# Substitutions in a minibinder against a terminase small subunit

The target was the terminase small subunit from Actinomycetes.

Target sequence: MVTAGETPPPPPPPPPAKPKTVTEAADSGTTRELLVAMRARIATAVEDANTPARDLAALTKRLVEVVRDIEAIDARAQREREDEHDGPAPDEAFDEAAI

Starting binder sequence: QEEDEEARGGYSREELRSIIVHPALTAIAIAILIAASNPHSPRAQRILRDAKRKLKKIFKENPEVPADVEEDFMDLIDDVINQ

The two are predicted to dock like this:
């Protein structure tokens, strides 16, 4: 059984619209998407006036950690792309970087 | 807002002060987050030092808010500065 037209990677994220929810990111299967959704959820909690003030520092610490995890994933992914495209990569890398 | 929801027979002074300072603490949290993305830059270091100064002022003006909130934020700011 061939899944016609159902093999593309997840759609690219243009426009910068609504981020995926945690559930949607878990379904999409990337750790980065999950962390981005967690970032948005925790940031919302930090801004919510109903969040007790005593929790704000802990939520902010978690948010800093999530942001750092995203940066680590991005750094690793960048190195992996450079390794995969070492041969002809400059032209493709420029197109990718121009985005 | 707390005005319509004082069903608890009035807020304690500690609770009222925590509600009043919450937006200022949120602004500090956002500043910490912005600085954490590039913590070694001169701009980020300035943001973090300013956040510490503002935090001290908030708690000096609102001594009824639990001091451990201030300590937790101070520890977080120091962690970001030294990462």
């Amino acid at each position: 059984m061939v899944t016609a037209g159902e093999t593309p990677p997840p759609p690219p994220p243009p426009p910068p619209a609504k981020p995926k929810t945690v559930t949607e990111a878990a379904d999409s299967g990337t750790t980065r998407e999950l962390l981005v959704a967690m970032r948005a959820r925790i940031a919302t909690a930090v801004e919510d006036a109903n969040t007790p003030a005593r929790d704000l520092a802990a939520l902010t610490k978690r948010l800093v950690e999530v942001v750092r995890d995203i940066e680590a994933i991005d750094a690793r992914a960048q190195r992996e792309r450079e390794d995969e495209h070492d041969g002809p990569a400059p032209d493709e890398a420029f197109d990718e970087a121009a985005i | 807002q707390e005005e319509d929801e004082e069903a608890r027979g009035g807020y304690s002074r500690e609770e009222l002060r925590s509600i009043i300072v919450h937006p200022a603490l949120t602004a500090i949290a956002i500043a910490i987050l912005i600085a954490a993305s590039n913590p070694h830059s001169p701009r980020a270091q300035r943001i973090l030092r300013d956040a510490k100064r503002k935090l001290k002022k908030i708690f000096k003006e609102n001594p009824e808010v639990p001091a451990d909130v201030e300590e937790d934020f101070m520890d977080l700011i120091d962690d970001v500065i030294n990462q």

All structures and changes in binding described here were predicted by computation, not measured.

## Trial 1: Phe73Leu/Gln83Arg

Phe73, in the binder's third helix, lay against target Leu56 and Ala57, while the terminal Gln83 hydrogen-bonded to target Arg68. The variant came out far behind in the prediction, so the starting design remained the parent sequence. No reliable binding geometry emerged. Losing the aromatic ring may have loosened the packing, but the two effects could not be separated.

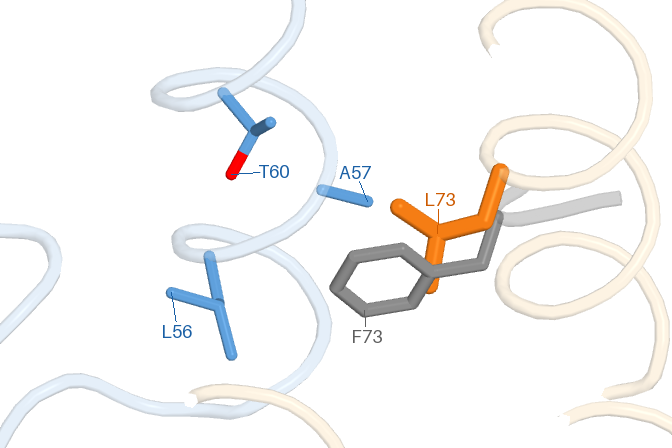
Phe73Leu, with the old side chain in gray, the new one in orange, and target Leu56, Ala57 and Thr60 in blue. Throughout, dashed lines are the polar contacts of just the one model drawn; the discussion ignores those that don't recur across predictions.

## Trial 2: Ala29Ser/Ile30Ala

In the binder's first helix, Ala29 rested on target Thr60, and Ile30 had no stable partner on the target. The pair was predicted to be beneficial and was carried forward. Ser29 kept the packing and added a hydrogen bond to target Thr60, a plausible gain from placing a small hydroxyl beside a polar residue. Ala30 made no lasting contact, and binder Thr26 eased away from target Val46.

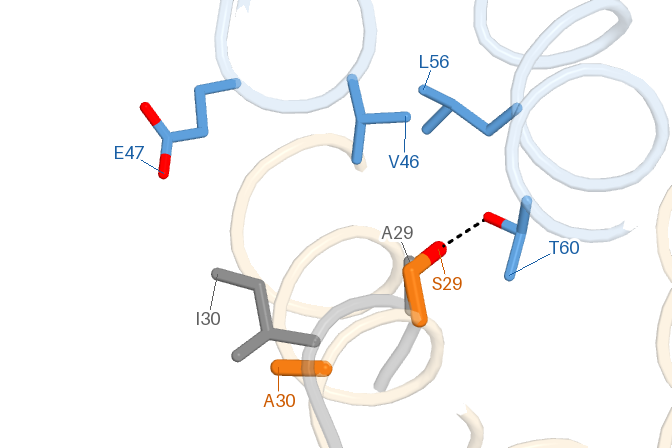
Ala29Ser/Ile30Ala beside target Val46, Glu47, Leu56 and Thr60.

## Trial 3: His22Lys/Ser37Arg/Val69Ile

Binder His22, in the first helix, hydrogen-bonded to the backbone of target Asp48 and Thr51 and touched Ala49 and Leu56. Binder Ser37 had no steady contact, and Val69, in the third helix, met target Ala53 and Arg54. The variant outperformed the parent sequence in silico and replaced it.

Lys22 bonded to the backbone of target Asp48, Ala49 and Thr51, suggesting that a flexible amine suited this loop's carbonyls. Arg37 grazed target Glu71, and Ile69 lay against target Arg54, which gained a salt bridge from binder Asp68. Binder Leu25 loosened from target Leu56. Any of the three substitutions could have supplied the benefit.

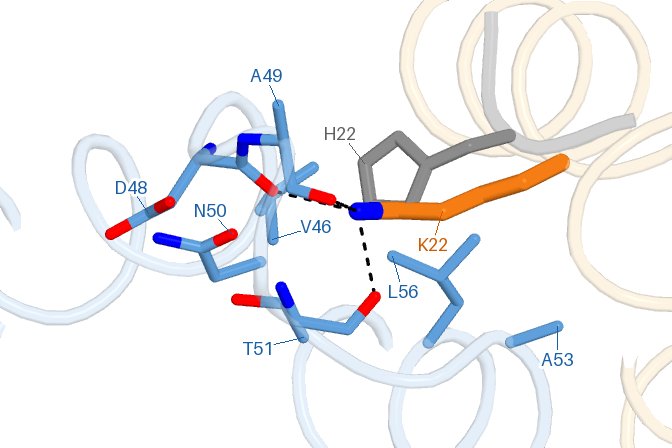
His22Lys with target Asp48, Ala49, Thr51 and their neighbors.

## Trial 4: Glu14Pro/Leu33Asn/Leu76Ala

In the binder's first helix, Glu14 brushed target Arg54 and Leu33 covered target Thr60 and Leu63. Leu76, in the third, sat on target Thr60 and Lys61. The calculation strongly disfavored the variant and gave no dependable complex. Removing both leucines probably cost nonpolar packing, and proline may also have disturbed the helix.

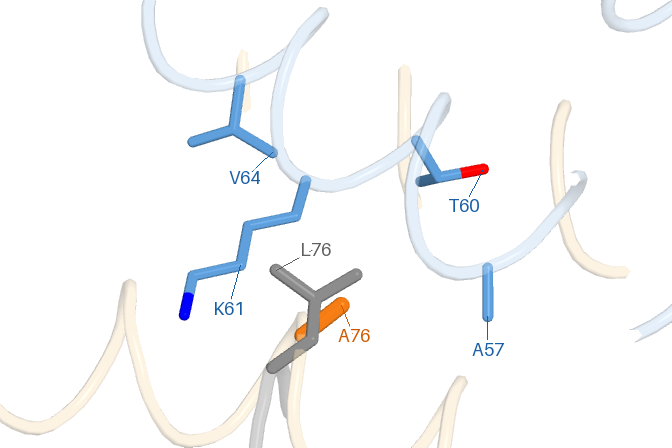
Leu76Ala near target Ala57, Thr60, Lys61 and Val64.

## Trial 5: Arg8Ala/Ala36Gly

In the binder's first helix, Arg8 made no regular target contact, whereas Ala36 touched target Val64. The result was a poorer predicted binder. Gly36 only skimmed target Arg68, although binder Leu76 picked up target Ala57. The missing methyl group or glycine's low helix propensity could have mattered, as could an indirect effect of Arg8Ala.

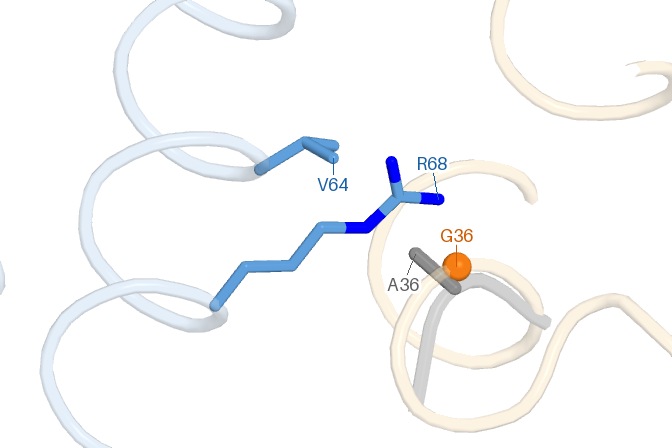
Ala36Gly beside target Val64 and Arg68.

## Trial 6: Leu25Ile/Phe73Gly/Leu76Tyr

Binder Leu25 lightly touched target Ala53 and Leu56, while Phe73 and Leu76 together covered target Leu56, Ala57, Thr60 and Lys61. These substitutions were predicted to be highly deleterious, and the binder could not be placed with confidence. Glycine probably left a cavity that a bulky tyrosine one turn away could not make up for.

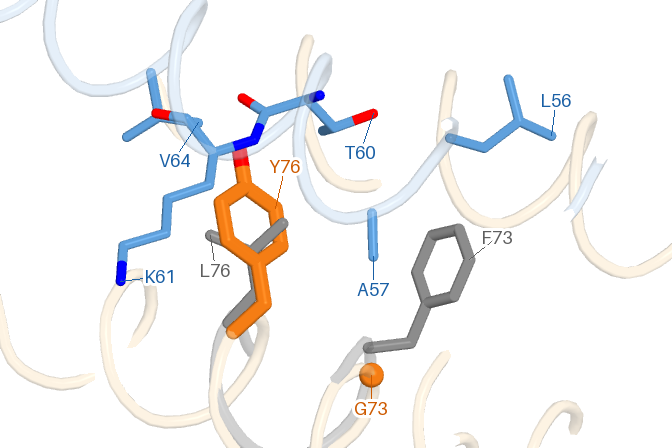
Phe73Gly/Leu76Tyr laid onto the parent's pose, with target Leu56, Ala57, Thr60 and Lys61.

## Trial 7: Thr26Met/Leu33Glu/Ser37 position Arg to Leu

Binder Thr26 had marginal contact with target Val46 and Leu56, as did Arg37 with target Glu71, while Leu33 lay on target Thr60 and Leu63. Thr26Met/Leu33Glu/Arg37Leu underperformed badly in silico, leaving no trustworthy structure. One likely cost was placing a carboxylate against the nonpolar target Leu63.

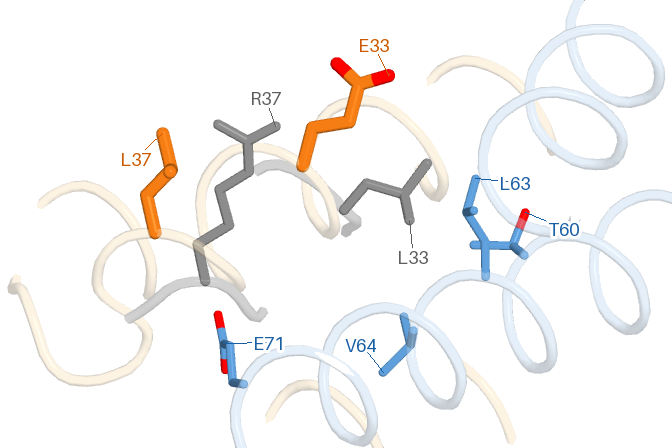
Leu33Glu/Arg37Leu overlaid on the parent's pose, near target Thr60, Leu63, Val64 and Glu71.

## Trial 8: Leu33Gln/Pro66Ile/Asp72Glu

Binder Leu33 contacted target Thr60 and Leu63, the loop residue Pro66 grazed target Arg54, and Asp72 grazed target Ala57. The variant was a much poorer predicted binder. Gln33 still met target Leu63 and bonded to the Thr60 backbone, Glu72 settled on target Ala57, and Ile66 had no steady partner. Binder Phe73 and Leu76 gained packing, but Asp68 lost its salt bridge to target Arg54. That loss and the partial burial of an amide may have outweighed the additions.

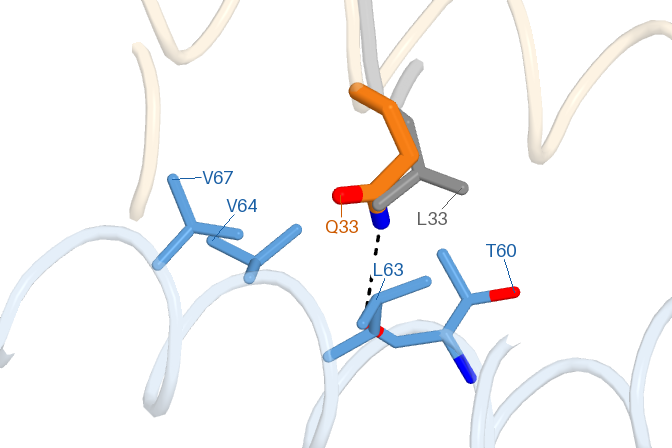
Leu33Gln among target Thr60, Leu63, Val64 and Val67.

## Trial 9: Leu33Tyr/Asp68Asn/Gln83Asn

Binder Leu33 sat against target Thr60 and Leu63, Asp68 paired with target Arg54, and Gln83 leaned on target Arg68. This combination came out behind in the prediction. Tyr33 retained only target Leu63, the uncharged Asn68 gave up the salt bridge, and the shorter Asn83 hardly reached target Arg68. Each site lost something, so the cost may have been shared.

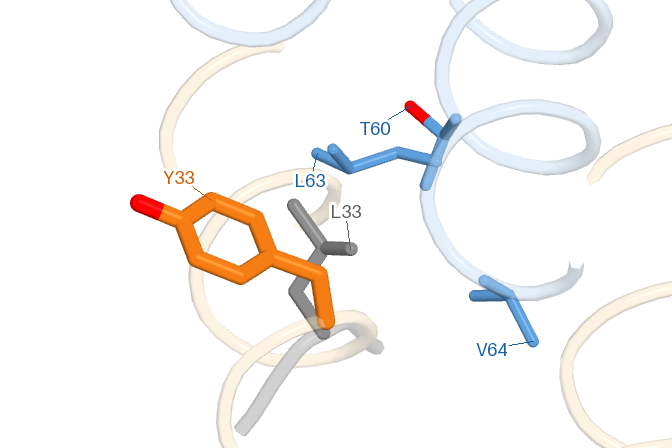
Leu33Tyr next to target Thr60, Leu63 and Val64.

## Trial 10: Leu16Ala/Thr26Ile/Ala36Gly

Along the binder's first helix, Leu16 had no stable target contact, Thr26 skimmed target Val46 and Leu56, and Ala36 met target Val64. The calculation favored this variant, which became the parent sequence.

Ile26 nestled against target Val46, and exchanging a hydroxyl for hydrocarbon at this nonpolar spot plausibly helped. Ala16 made no contact, and Gly36 only faint ones. Binder Leu25, Arg37 and Ile69 gained packing with target Leu56, Val67 and Ala53, respectively, while binder Lys22 and Gln83 lost some. Ala36Gly had also appeared in the disfavored trial 5, so it may simply have been tolerated here.

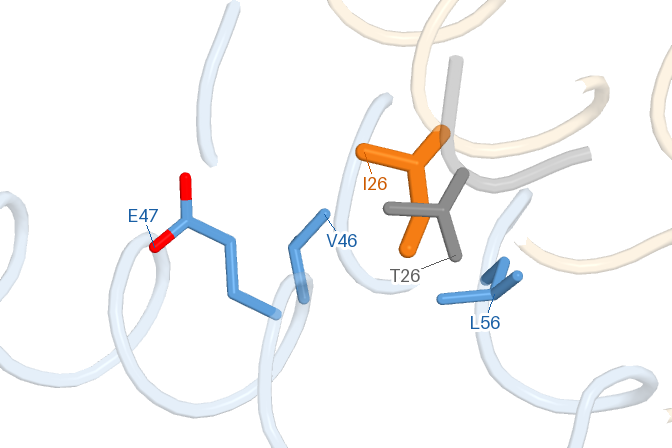
Thr26Ile beside target Val46, Glu47 and Leu56.

## Trial 11: Asp72Glu/Leu76Phe

Binder Asp72 made glancing contact with target Arg54 and Ala57, and Leu76 fitted against target Ala57, Thr60 and Lys61. The pair was strongly disfavored by the calculation, with no well-defined binding mode. A rigid ring may have been too large for the leucine site, although Asp72Glu, shared with trial 8, could also have been responsible.

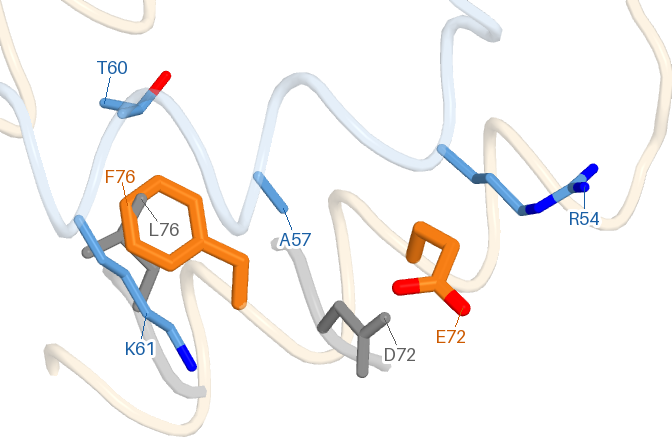
Asp72Glu/Leu76Phe with target Arg54, Ala57, Thr60 and Lys61.

## Trial 12: Glu15Lys/Ile26Tyr/Ser29Asp

Binder Glu15 bonded to the backbone of target Ala53, Ile26 touched target Val46, and Ser29 hydrogen-bonded to target Thr60. The prediction put this variant far behind the parent sequence and left its position uncertain. Burying a charge at position 29, crowding position 26 and reversing the charge at position 15 were all possible causes.

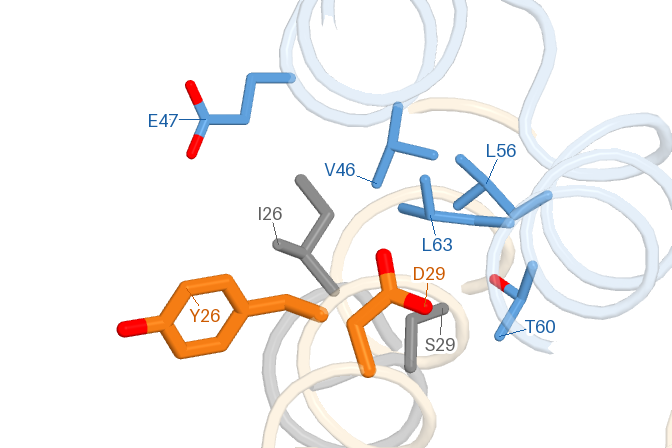
Ile26Tyr/Ser29Asp laid onto the parent's pose, with target Val46, Leu56, Thr60 and Leu63.

## Trial 13: Glu14Leu/Ile26Val/Ile69Val

Binder Glu14 now formed a salt bridge with target Arg54, while Ile26 met target Val46 and Ile69 met target Ala53 and Arg54. The variant underperformed in silico. Both valines kept those partners and binder Lys22 regained target Leu56, but Leu14 made no steady contact. The lost charge pair was therefore the likeliest explanation.

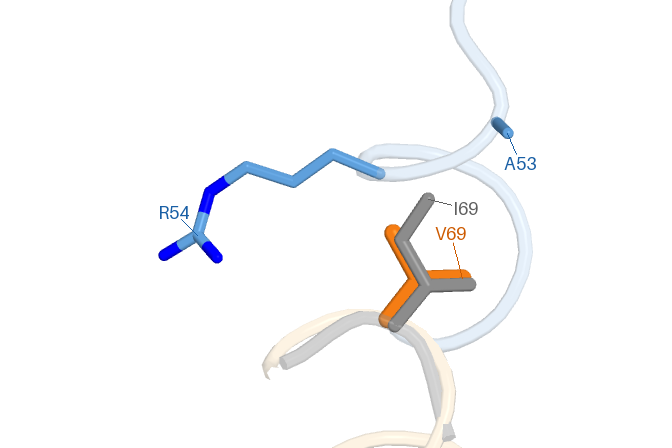
Ile69Val against target Ala53 and Arg54.

## Trial 14: Ile26Val/Leu33Val/Asp79Glu

Binder Ile26 rested on target Val46, and Leu33 on target Leu63, Val64 and Val67. Asp79, in the third helix, scarcely reached target Lys61. The variant was a better predicted binder and became the parent sequence. Glu79, longer by a methylene group, formed a salt bridge with target Lys61, a likely contributor that was never tested alone. Val26 touched target Val46 and Leu56, and Val33 kept target Leu63 and Val64, so both sites stayed nonpolar.

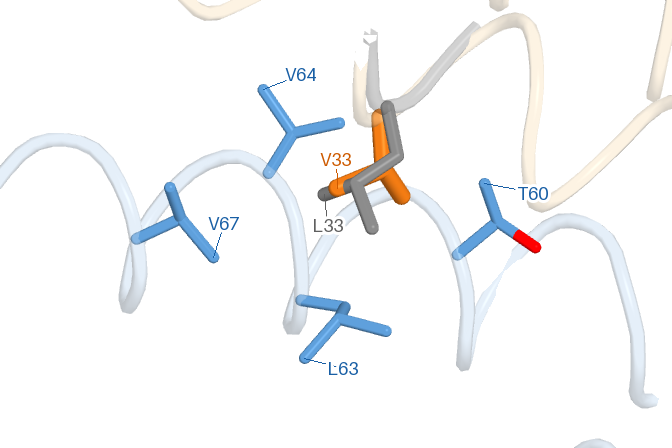
Leu33Val among target Thr60, Leu63, Val64 and Val67.

## Trial 15: Arg37Lys/Phe73Trp

Binder Arg37 lay along target Val67 and formed a salt bridge with target Glu71, while Phe73 covered target Leu56 and Ala57. The substitutions were predicted to be strongly deleterious. Both new residues kept the same partners, so their own contacts did not explain the result. Elsewhere, binder Glu14 lost its bridge to target Arg54, Ile69 left target Ala53, and Glu79 approached the like-charged target Glu65. The larger indole may have shifted the binder.

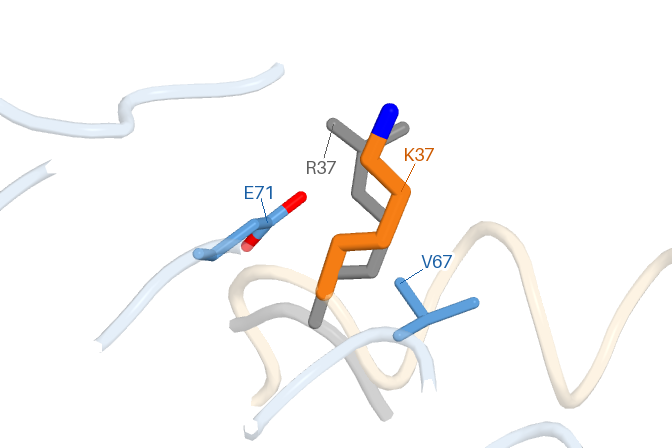
Arg37Lys beside target Val67 and Glu71.

## Trial 16: Glu14Trp/Val26His/Asp68Glu

Binder Glu14 and Asp68 both paired with target Arg54, and Val26 touched target Val46 and Leu56. The calculation disfavored the variant. His26 kept that packing, reached target Glu47 and bonded to the Val46 backbone, but neither Trp14 nor Glu68 held on to target Arg54. The lost salt bridges probably outweighed the gains, and keeping the charge at position 68 did not suffice to keep its contact.

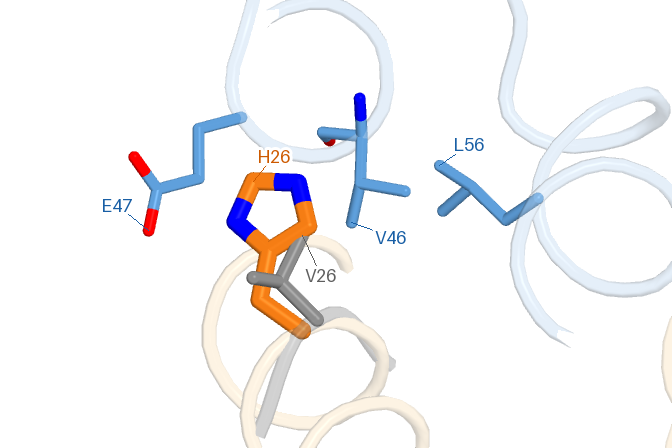
Val26His near target Val46, Glu47 and Leu56.

## Trial 17: Lys22Ser/Val26Ile/Leu76Glu

Binder Lys22 bonded to the target loop at Asp48, Ala49 and Thr51, Val26 met target Val46 and Leu56, and Leu76 met target Thr60 and Lys61. The variant underperformed by a wide margin in silico and had no convincing bound arrangement. Isoleucine had already been accommodated at position 26, so suspicion fell on a serine too short for the loop and a glutamate in a packing site.

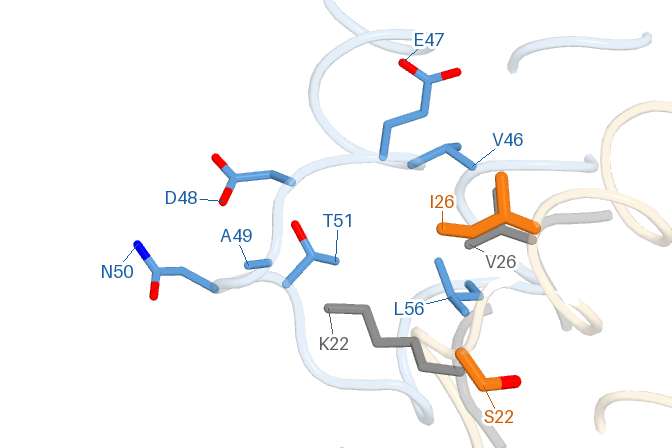
Lys22Ser/Val26Ile overlaid on the parent's pose, with target Val46 through Thr51 and Leu56.

## Trial 18: Tyr11Trp/Phe73Leu/Leu76Asp

Binder Tyr11 had no consistent target contact, while Phe73 and Leu76 lay along target Leu56, Ala57, Thr60 and Lys61. The result was a far poorer predicted binder whose contacts could not be assigned. Although target Lys61 offered a positive charge, an acid at position 76 again seemed a poor replacement for leucine, and the loss of the phenyl ring may have added to the cost.

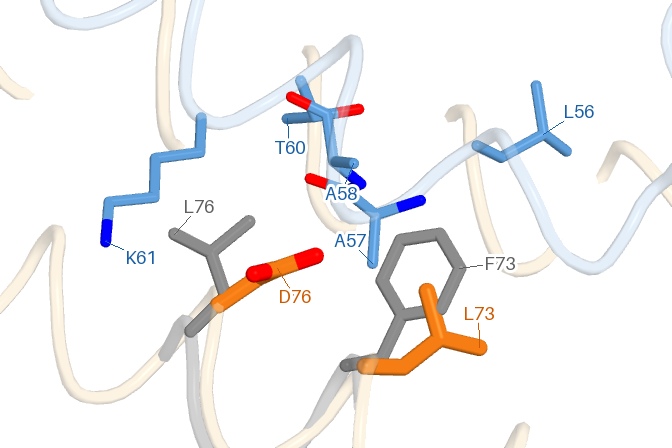
Phe73Leu/Leu76Asp laid onto the parent's pose, near target Leu56, Ala57, Thr60 and Lys61.

## Trial 19: Ile32Trp/Pro66Trp/Glu79Lys

Binder Ile32, in the first helix, pressed on target Thr60, Pro66 brushed target Arg54, and Glu79 paired with target Lys61. The variant came out far behind in the prediction, without a reliable model of the complex. Trp32 may have crowded the target helix, and Lys79 would be expected to repel target Lys61.

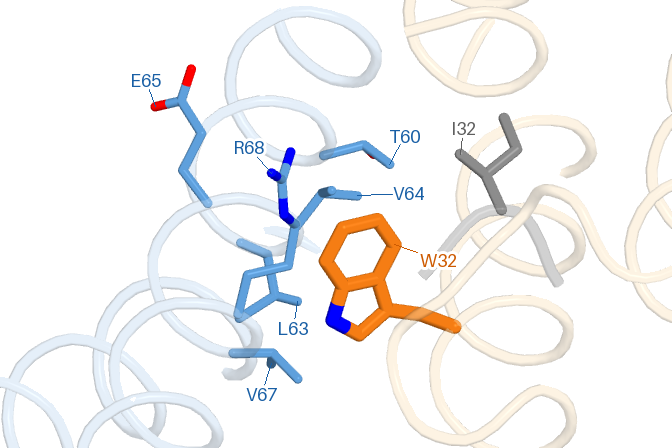
Ile32Trp overlaid on the parent's pose, with target Thr60, Leu63, Val64 and their neighbors.

## The resulting design

The best design came from trial 14 and was a far better predicted binder than the start. It carried Leu16Ala/His22Lys/Thr26Val/Ala29Ser/Ile30Ala/Leu33Val/Ala36Gly/Ser37Arg/Val69Ile/Asp79Glu, and its interface was modelled with confidence.

Final sequence: QEEDEEARGGYSREEARSIIVKPALVAISAAIVIAGRNPHSPRAQRILRDAKRKLKKIFKENPEVPADIEEDFMDLIDEVINQ

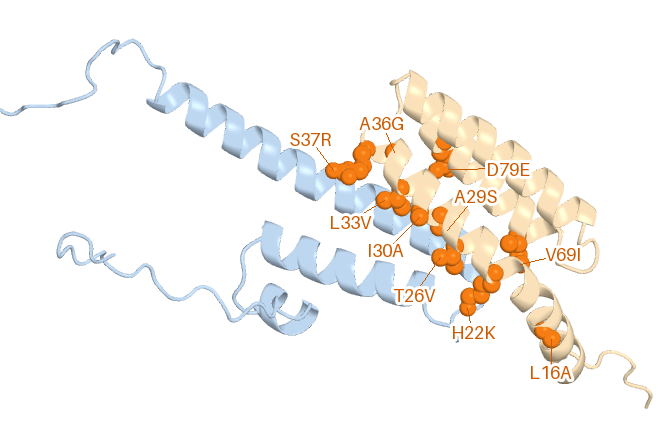
The whole final complex, with the target in pale blue, the binder in pale orange and side chains that differ from the start as orange spheres.

## What this target wanted from a binder

Because substitutions always came in groups, preferences at single positions remained inferences. The predictions favored a closely fitted, mostly nonpolar core. In the binder's first helix, Leu25, valine or isoleucine at 26, Ile32, and valine or leucine at 33 covered target Val46, Leu56, Thr60, Leu63 and Val64. In the third helix, Ile69, Phe73 and Leu76 followed the target from Ala53 to Lys61. Every variant that replaced Phe73 or Leu76 fell far behind.

The favored polar residues were those that reached a specific partner: binder Lys22 for the backbone of the target loop, Ser29 for target Thr60, Arg37 for target Glu71, Glu79 for target Lys61, and both Glu14 and Asp68 for target Arg54.

The calculations argued against polar or aromatic residues at binder position 33, changes of size or charge at 73 and 76, and anything that cost a salt bridge to target Arg54. Even conservative substitutions could be disfavored, which suggested that side-chain length and shape mattered as well as chemical class.